Engineer: The target is a JAB domain-containing protein from Moraxellaceae, with this sequence: MIKHIFTFDNLSPIKNILIEDIVIKYMRQYQQIEKGLPEACGILMGEKRGINQEYLILKHISMPQHSDIRQPYYYHRQTKGHQEILNHYHKLTNGTIQYMGEWHTHPQKIAKPSLTDYIAWLQTCKYFSNVVLIFYIVGNEQDWIGIQMNERIFEPIEYELES

The starting binder is this nanobody, numbered sequentially along the chain: QVQLQESGGGVVGPGGSLRLACAFSGRTSSINLMAWFRQTPGEERDFVAAIGSDGSEISYGDFVEGRFTITRDNAKNTVNLQMNFLKPEDTADYYCAAGRFTPYRVKFDYWGQGTQVTVSS

This is the structural model for those sequences.
């Protein structure tokens, strides 16, 4: 089983994010590799581990839902479908799987956050005061990942594949 | 220290237009992002629009749907929000905000007092 491991420095509130390869493959099904393909988004779901909850494990995502508004440079995620998926996994696992953040796609070769992304994430983090959230952007060749707690954003310093 | 003052709020019918202005002054060298937010009583603030200090990077909240335009007027030290095709659900207090963002931090440090927009049916 291939795992993607992202490591953060000692200034970060967390040490590692582990993402199972299947999670990344599901997100990459929505890459905007052809002109005019719509932007996609969803939520990230997983678990926190460790004595200080310093290890984050992504296990599931929600996919774009029929009710979502999706365009090449714009998306609007509707809560209904995504919340139902989260509630399903939360119930199935007796509360072990929880909301961990959000993902979306960019049409660019190398993904990086836009101003729109930073503003949206700040708004989300205000709703989740003092909680670390993961933000993942799918690019056409290179993805971007970061975490945010309140107003502070951290990027990993190392990345590895483990099989 | 940065001072922000909104103006241009008022009452308008559905489908109408309003132009909000935010005058800023003080030690503006520490800010690189200006924004508009709105709030109805008992709800969280909603992001409306943001513009970078050089006017090149612009962002809108989802509900804007192309109806609003944010601009910066360097000659007047103002940031303006042109609001067209107004709907009753646009009724809110509108706040100007200013802040600084970097790859490591996003925060709006300064806020105005707000200006009321009422769209009556």
């Amino acid at each position: 089983m291939i795992k993607h491991i992202f490591t953060f420095d000692n200034l970060s509130p967390i040490k590692n994010i582990l993402i199972e390869d299947i999670v990344i493959k599901y997100m990459r099904q929505y890459q905007q590799i052809e002109k005019g393909l719509p932007e996609a988004c969803g939520i990230l779901m997983g678990e926190k581990r460790g004595i200080n909850q310093e290890y984050l494990i992504l296990k599931h995502i929600s996919m774009p839902q029929h009710s979502d508004i999706r365009q090449p440079y714009y998306y609007h995620r509707q809560t209904k479908g995504h919340q139902e998926i989260l509630n399903h996994y939360h119930k199935l696992t007796n509360g072990t799987i929880q909301y961990m953040g959000e993902w979306h796609t960019h049409p660019q070769k190398i993904a990086k956050p836009s101003l729109t992304d930073y503003i949206a994430w700040l708004q989300t983090c205000k709703y989740f005061s003092n909680v670390v959230l993961i933000f993942y952007i799918v690019g056409n060749e290179q993805d971007w990942i970061g975490i945010q707690m309140n107003e502070r954003i951290f990027e990993p310093i190392e990345y590895e594949l483990e099989s | 220290q940065v001072q922000l003052q909104e103006s241009g709020g008022g009452v308008v019918g559905p489908g109408g237009s309003l132009r909000l202005a935010c005058a800023f002054s003080g030690r503006t060298s520490s800010i690189n992002l200006m924004a508009w937010f709105r709030q109805t009583p008992g709800e969280e603030r909603d992001f409306v629009a943001a513009i970078g200090s050089d006017g090149s990077e612009i962002s809108y909240g989802d509900f804007v749907e192309g109806r609003f335009t944010i601009t910066r007027d360097n000659a007047k030290n103002t940031v303006n929000l042109q609001m067209n095709f107004l709907k009753p659900e646009d009724t809110a207090d509108y706040y100007c905000a200013a802040g600084r963002f970097t790859p490591y931090r996003v925060k709006f440090d300064y806020w105005g007092q707000g200006t009321q927009v009422t769209v009556s049916s």

Analyst: All the structures and outcomes here are a model's predictions, and none has been verified by measurement.

Engineer: What happens with Val106Gly and Lys107Glu in the binder's CDR3?

Analyst: The pair is predicted to destabilize the complex greatly, leaving no reliable pose. Val106 ordinarily rests against the target's Tyr118 and Leu122, and Lys107 against its Glu151. Glycine may give up nonpolar contact, and glutamate may repel Glu151, but their effects can't be separated.

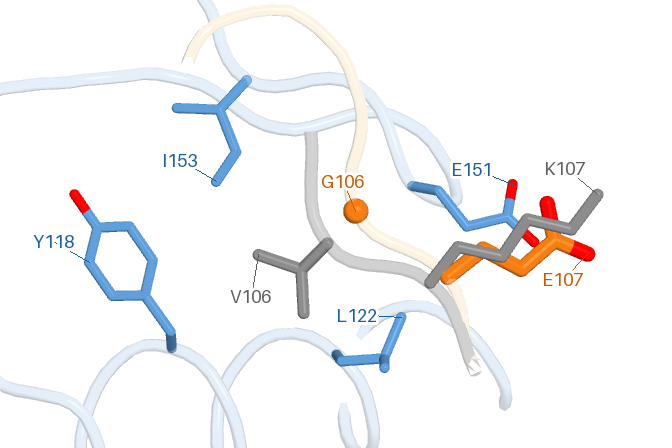
Val106Gly and Lys107Glu are overlaid on the earlier pose, with old side chains gray, new ones orange, and target Tyr118, Leu122, Glu151 and Ile153 blue. Only one of the repeated predictions is pictured each time, with dashes for its possible hydrogen bonds; only those that persist from model to model count as bonds in the text.

Engineer: And Glu57Leu in CDR2 with Tyr104Ala in CDR3?

Analyst: Binding is predicted to be weaker. In the working design, the best so far, Glu57 touches target Leu115, and Tyr104 hydrogen-bonds to target Ile153, backbone to backbone. Alanine could keep that bond, so these contacts don't explain the result, and the variant's placement is uncertain.

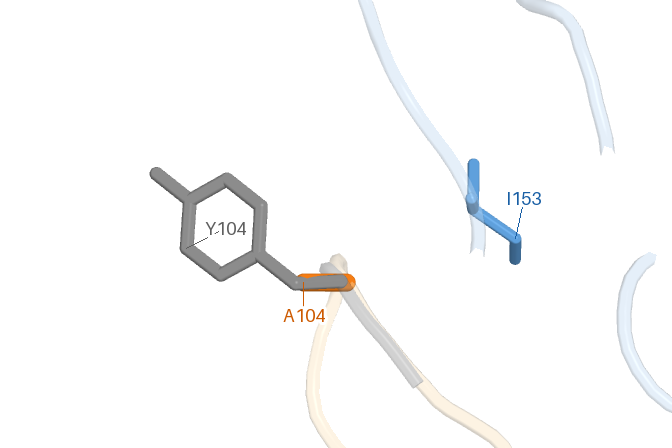
Tyr104Ala is shown beside target Ile153.

Engineer: How about Tyr104Val with Val106Asn?

Analyst: This binder is less likely to bind, by the model, and has no dependable pose. Asparagine would bring a polar amide to the target's Tyr118 and Leu122, which plausibly prefer a nonpolar partner, though losing the ring at 104 could also matter.

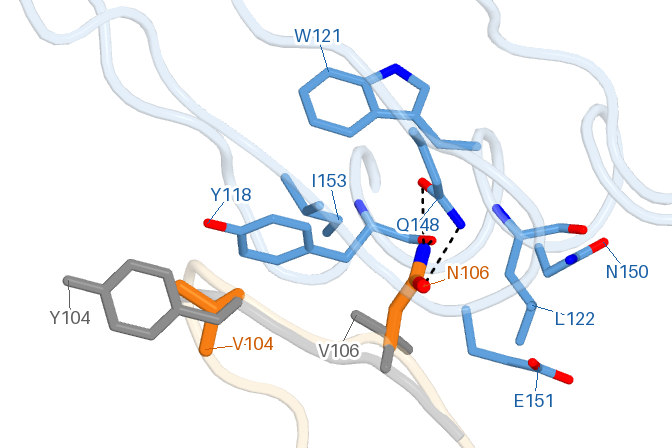
Val106Asn and Tyr104Val appear with target Tyr118, Leu122, Glu151 and Ile153.

Engineer: What does Pro103Phe do alone?

Analyst: It is predicted to impair binding. This CDR3 proline only grazes target Tyr118 and Ile153, and the variant can't be placed confidently. Perhaps the large ring fits poorly in the loop, but the contacts don't say.

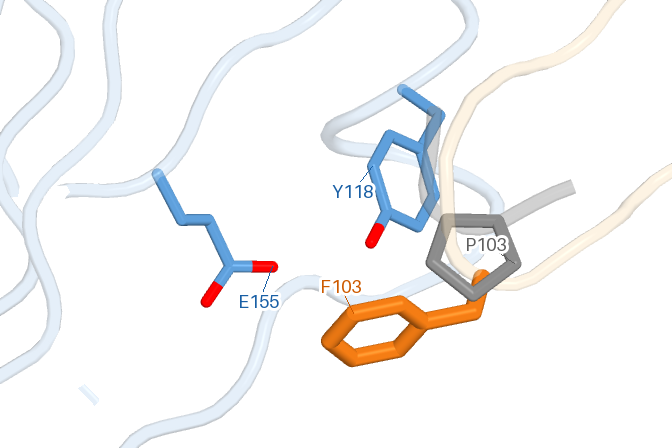
Pro103Phe is drawn near target Tyr118 and Glu155.

Engineer: Does Glu57Gln change anything?

Analyst: Predicted binding stays about the same, so Glu57 remains. Both side chains lie against the target's Leu115, suggesting that the negative charge matters little here.

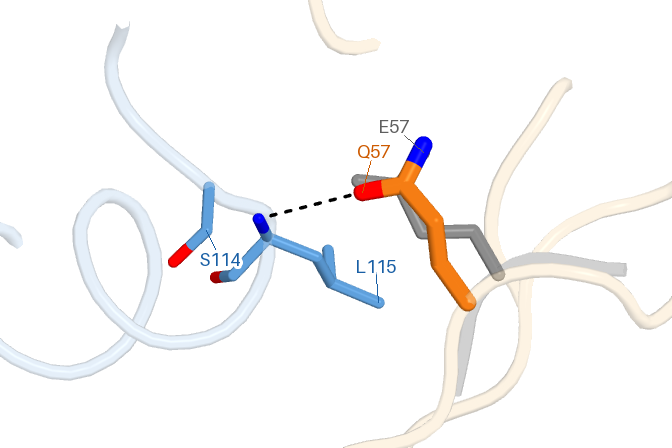
Glu57Gln is shown with target Ser114 and Leu115.

Engineer: And Lys107Arg?

Analyst: The complex is predicted to be about as stable, and Lys107 stays. Arginine contacts target Glu151 as lysine does, so either long, positive side chain seems acceptable beside that acid.

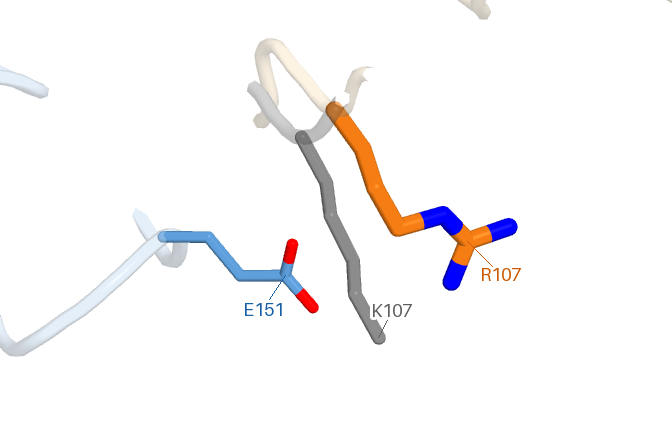
Lys107Arg appears next to target Glu151.

Engineer: What about Ser59Arg in CDR2 with Val106Lys?

Analyst: Together they are predicted to bind much more weakly, with no clear pose. Ser59 normally nestles against target Leu115 and Thr116, hydrogen-bonding to the latter. Arginine may crowd that spot, while lysine would put a charge against the target's Tyr118 and Leu122.

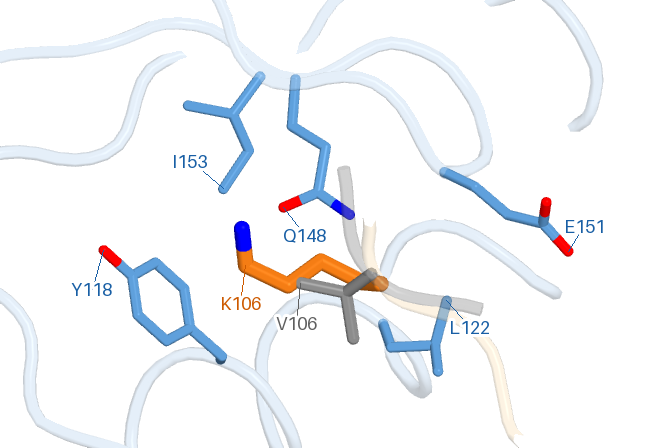
Val106Lys is drawn among target Tyr118, Leu122, Gln148, Glu151 and Ile153.

Engineer: How does Val106Phe fare?

Analyst: It is predicted to stabilize the complex, and becomes the working design. Where valine meets target Tyr118 and Leu122, phenylalanine meets Leu115, Tyr118 and Ile119, keeping the backbone hydrogen bond to Glu151. The ring probably covers this hydrophobic helix face better, outweighing the contacts lost between binder Phe47 and target Gln123, and binder Phe101 and target Leu115.

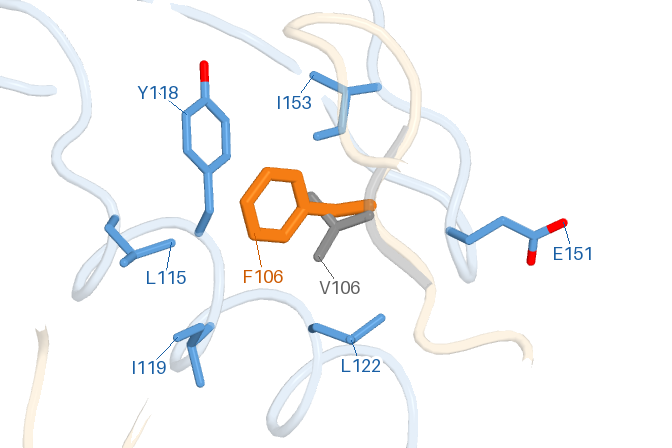
Val106Phe is shown with target Leu115, Tyr118, Ile119, Leu122 and Glu151.

Engineer: On that design, what about Leu33Met in CDR1 with Ser59Val?

Analyst: The model makes binding far less likely and settles on no pose. Both original residues touch target Leu115. Valine lacks the hydroxyl serine can offer target Thr116, and methionine is more flexible than leucine, so either could contribute.

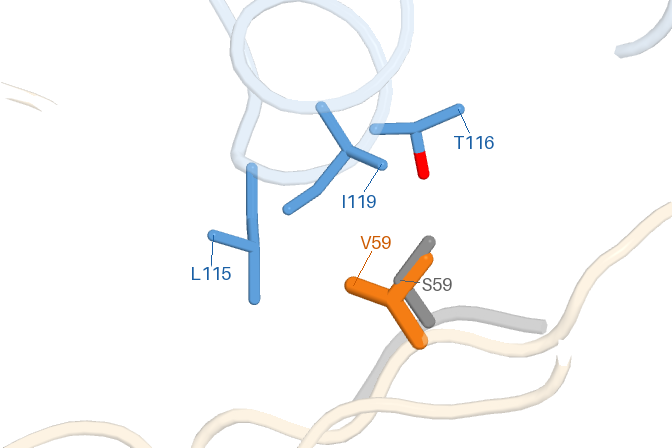
Ser59Val appears beside target Leu115, Thr116 and Ile119.

Engineer: And Phe106Pro?

Analyst: That is predicted to impair binding severely, with no trustworthy pose. Proline removes the ring from the target's helix. It also has no backbone NH, which probably disrupts the pairing with target Glu151.

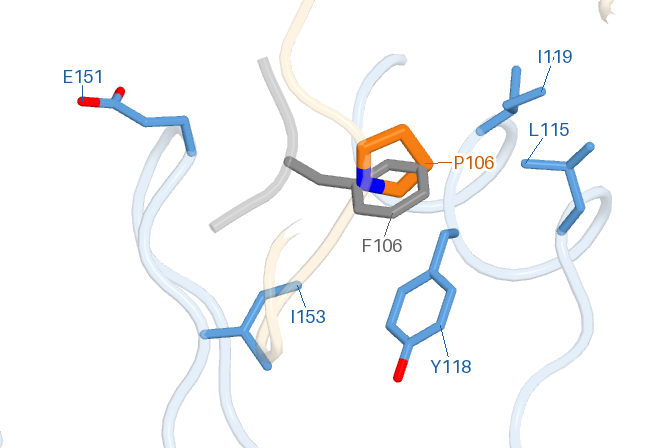
Phe106Pro is overlaid on the earlier pose near target Leu115, Tyr118, Ile119 and Glu151.

Engineer: What comes of Pro103Lys with Arg105Leu, both in CDR3?

Analyst: This variant is predicted to bind much more tightly, and both replacements carry forward. Lysine only brushes target Ile153, as proline does, but leucine sits against target Glu151, which arginine hardly reaches.

Elsewhere, binder Glu44 gains hydrogen bonds to target Gln123 and Tyr127, and binder Phe101 meets target Ile153. Binder Ser59 loses its packing against target Thr116, and binder Asp62 its hydrogen bond to target Tyr74. The interface seems to resettle, and neither replacement can take sole credit.

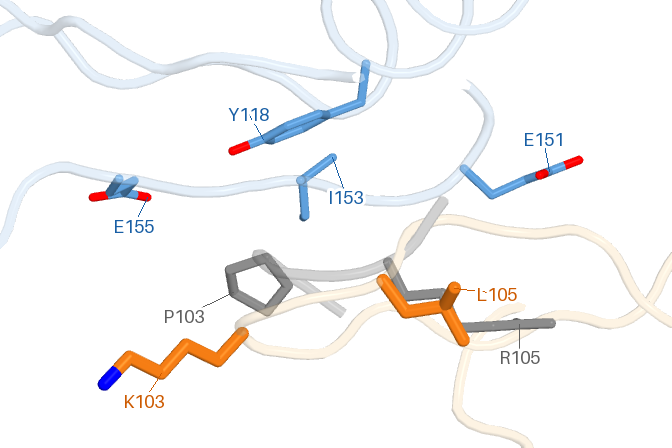
Arg105Leu and Pro103Lys are shown with target Tyr118, Glu151, Ile153 and Glu155.

Engineer: What does Leu105Lys do next to the target's Glu151?

Analyst: It is predicted to destabilize the complex sharply. Lysine makes only glancing contact with target Glu151 and Ile153. Although binder Lys107 gains a salt bridge to Glu151, the binder's Glu44, Phe101 and Tyr104 lose contacts with the target's Gln123, Ile153 and Asp9, respectively. Position 105 apparently benefits more from nonpolar packing than from an opposite charge.

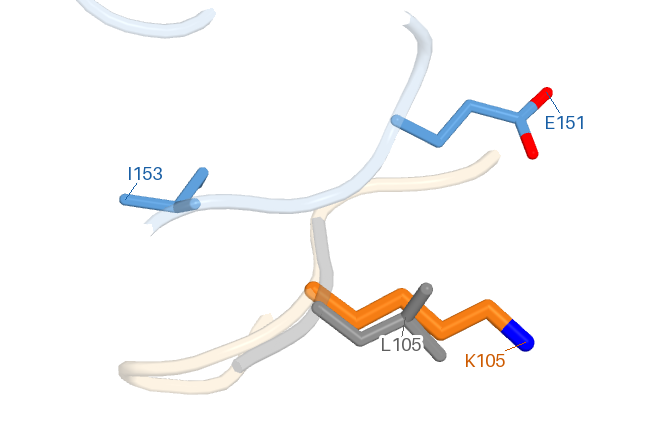
Leu105Lys is drawn beside target Glu151 and Ile153.

Engineer: How about Tyr104Ile with Phe106Glu?

Analyst: Much weaker binding is predicted, and the pose is unresolved. In the working design, Tyr104 hydrogen-bonds to target Asp9 and leans on Leu11 and Phe154, while Phe106 now also reaches target Leu122 and Ile153. Isoleucine can't make that side-chain bond, and glutamate would bury a charge among hydrophobic residues, so both are plausible causes.

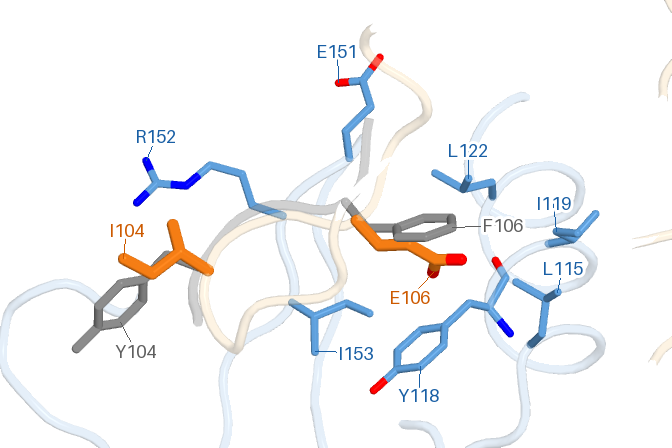
Phe106Glu and Tyr104Ile appear with target Leu115, Tyr118, Ile119, Leu122 and Ile153.

Engineer: And Glu57Ile with Phe106Tyr?

Analyst: By the model, this pair is far less likely to bind, and no pose is convincing. Isoleucine puts a branched side chain beside target Leu115, and tyrosine adds a hydroxyl to a ring in largely nonpolar surroundings. This step can't tell their effects apart.

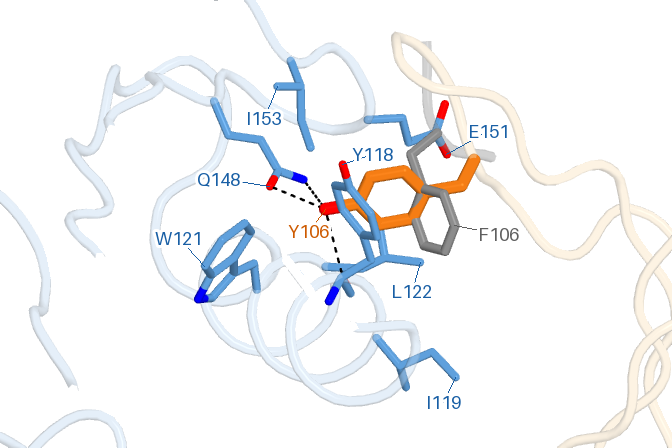
Phe106Tyr is shown among target Tyr118, Ile119, Leu122, Gln148 and Ile153.

Engineer: What happens with Ser59Leu and Leu105Gly?

Analyst: They are predicted to impair binding heavily, leaving the placement uncertain. Leucine at 59 probably forfeits the hydrogen bond to target Thr116, while glycine at 105 has no side chain to lay against target Glu151.

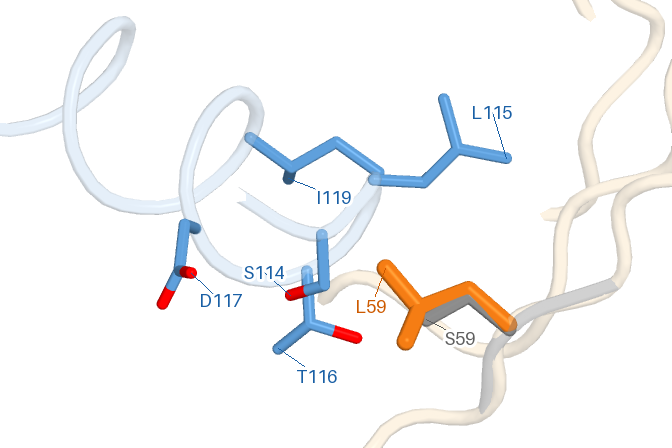
Ser59Leu is overlaid on the earlier pose near target Leu115, Thr116 and Ile119.

Engineer: What about Ile51Tyr and Gly52Leu in CDR2?

Analyst: The pair is predicted to improve binding and joins the working design. Neither original residue touches the target consistently. Now Leu52 presses against target Leu115, and Tyr51 just grazes it. Binder Glu57 also gains contact with target Ser114 and a hydrogen bond to Leu115's backbone. Fuller burial of Leu115 is a likely reason, though neither replacement is seen alone.

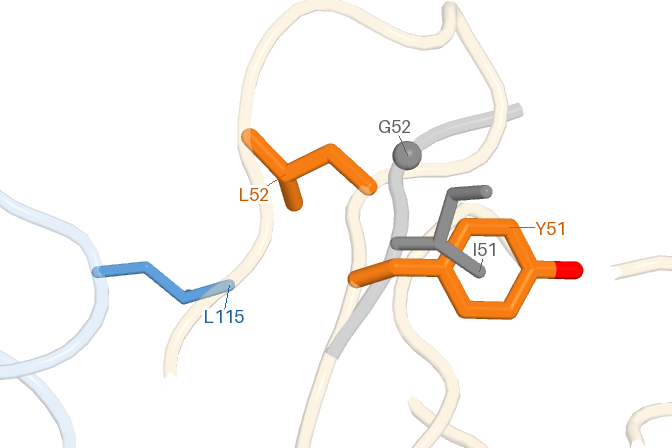
Gly52Leu and Ile51Tyr are drawn with target Leu115.

Engineer: And Phe106Tyr by itself on that design?

Analyst: The predicted complex is far less stable. Tyrosine hydrogen-bonds to the target's Gln148 and Tyr118 backbone, and keeps the pairing with Glu151, but leaves Leu115 and Ile119. The binder's Leu33, Phe101 and Tyr104 also lose contacts with the target's Leu115, Ile153 and Asp9, respectively. Accommodating the hydroxyl seems to shift the ring, costing more than the new bonds repay.

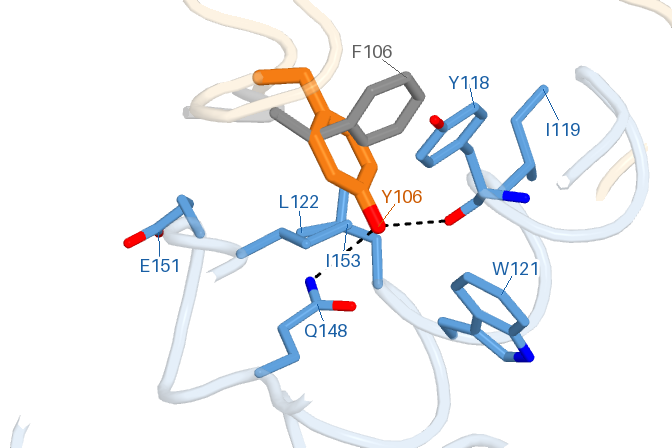
Phe106Tyr appears with target Tyr118, Ile119, Leu122, Gln148 and Ile153.

Engineer: Which design comes out best overall?

Analyst: The one carrying Ile51Tyr, Gly52Leu, Pro103Lys, Arg105Leu and Val106Phe. It is predicted to bind much more tightly than the starting binder, with a confidently modelled interface.

Its sequence is: QVQLQESGGGVVGPGGSLRLACAFSGRTSSINLMAWFRQTPGEERDFVAAYLSDGSEISYGDFVEGRFTITRDNAKNTVNLQMNFLKPEDTADYYCAAGRFTKYLFKFDYWGQGTQVTVSS

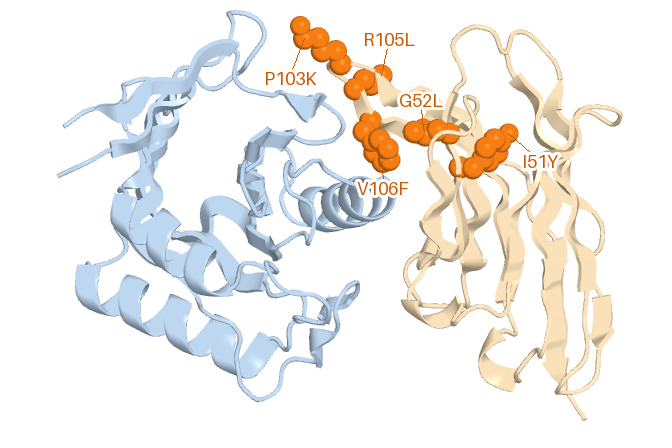
The final complex shows the target in pale blue and the binder in pale orange, with side chains that differ from the start as orange spheres.

Engineer: So what does this target want from a binder?

Analyst: The predictions favor nonpolar cover for the target's helix face at Leu115, Tyr118, Ile119 and Leu122. Binder Phe106 spans all four, flanked by Phe47, Phe101 and Phe108, while Leu33, Ala50 and Leu52 surround target Leu115.

They also favor backbone pairing from binder 104 and 106 to target Ile153 and Glu151. Around it, Tyr104 supplies a ring and hydroxyl for the target's Leu11, Phe154 and Asp9, while Glu151 suits leucine at binder 105 and lysine or arginine at 107. In CDR2, they favor a small serine at 59 bonding to target Thr116, and tolerate glutamate or glutamine at 57.

The clearest things to avoid are proline or tyrosine at binder 106, lysine at 105 and phenylalanine at 103. Glycine, asparagine or a charge at 106, and replacing Ser59 or Tyr104, also look unfavorable, though that evidence comes only from paired replacements.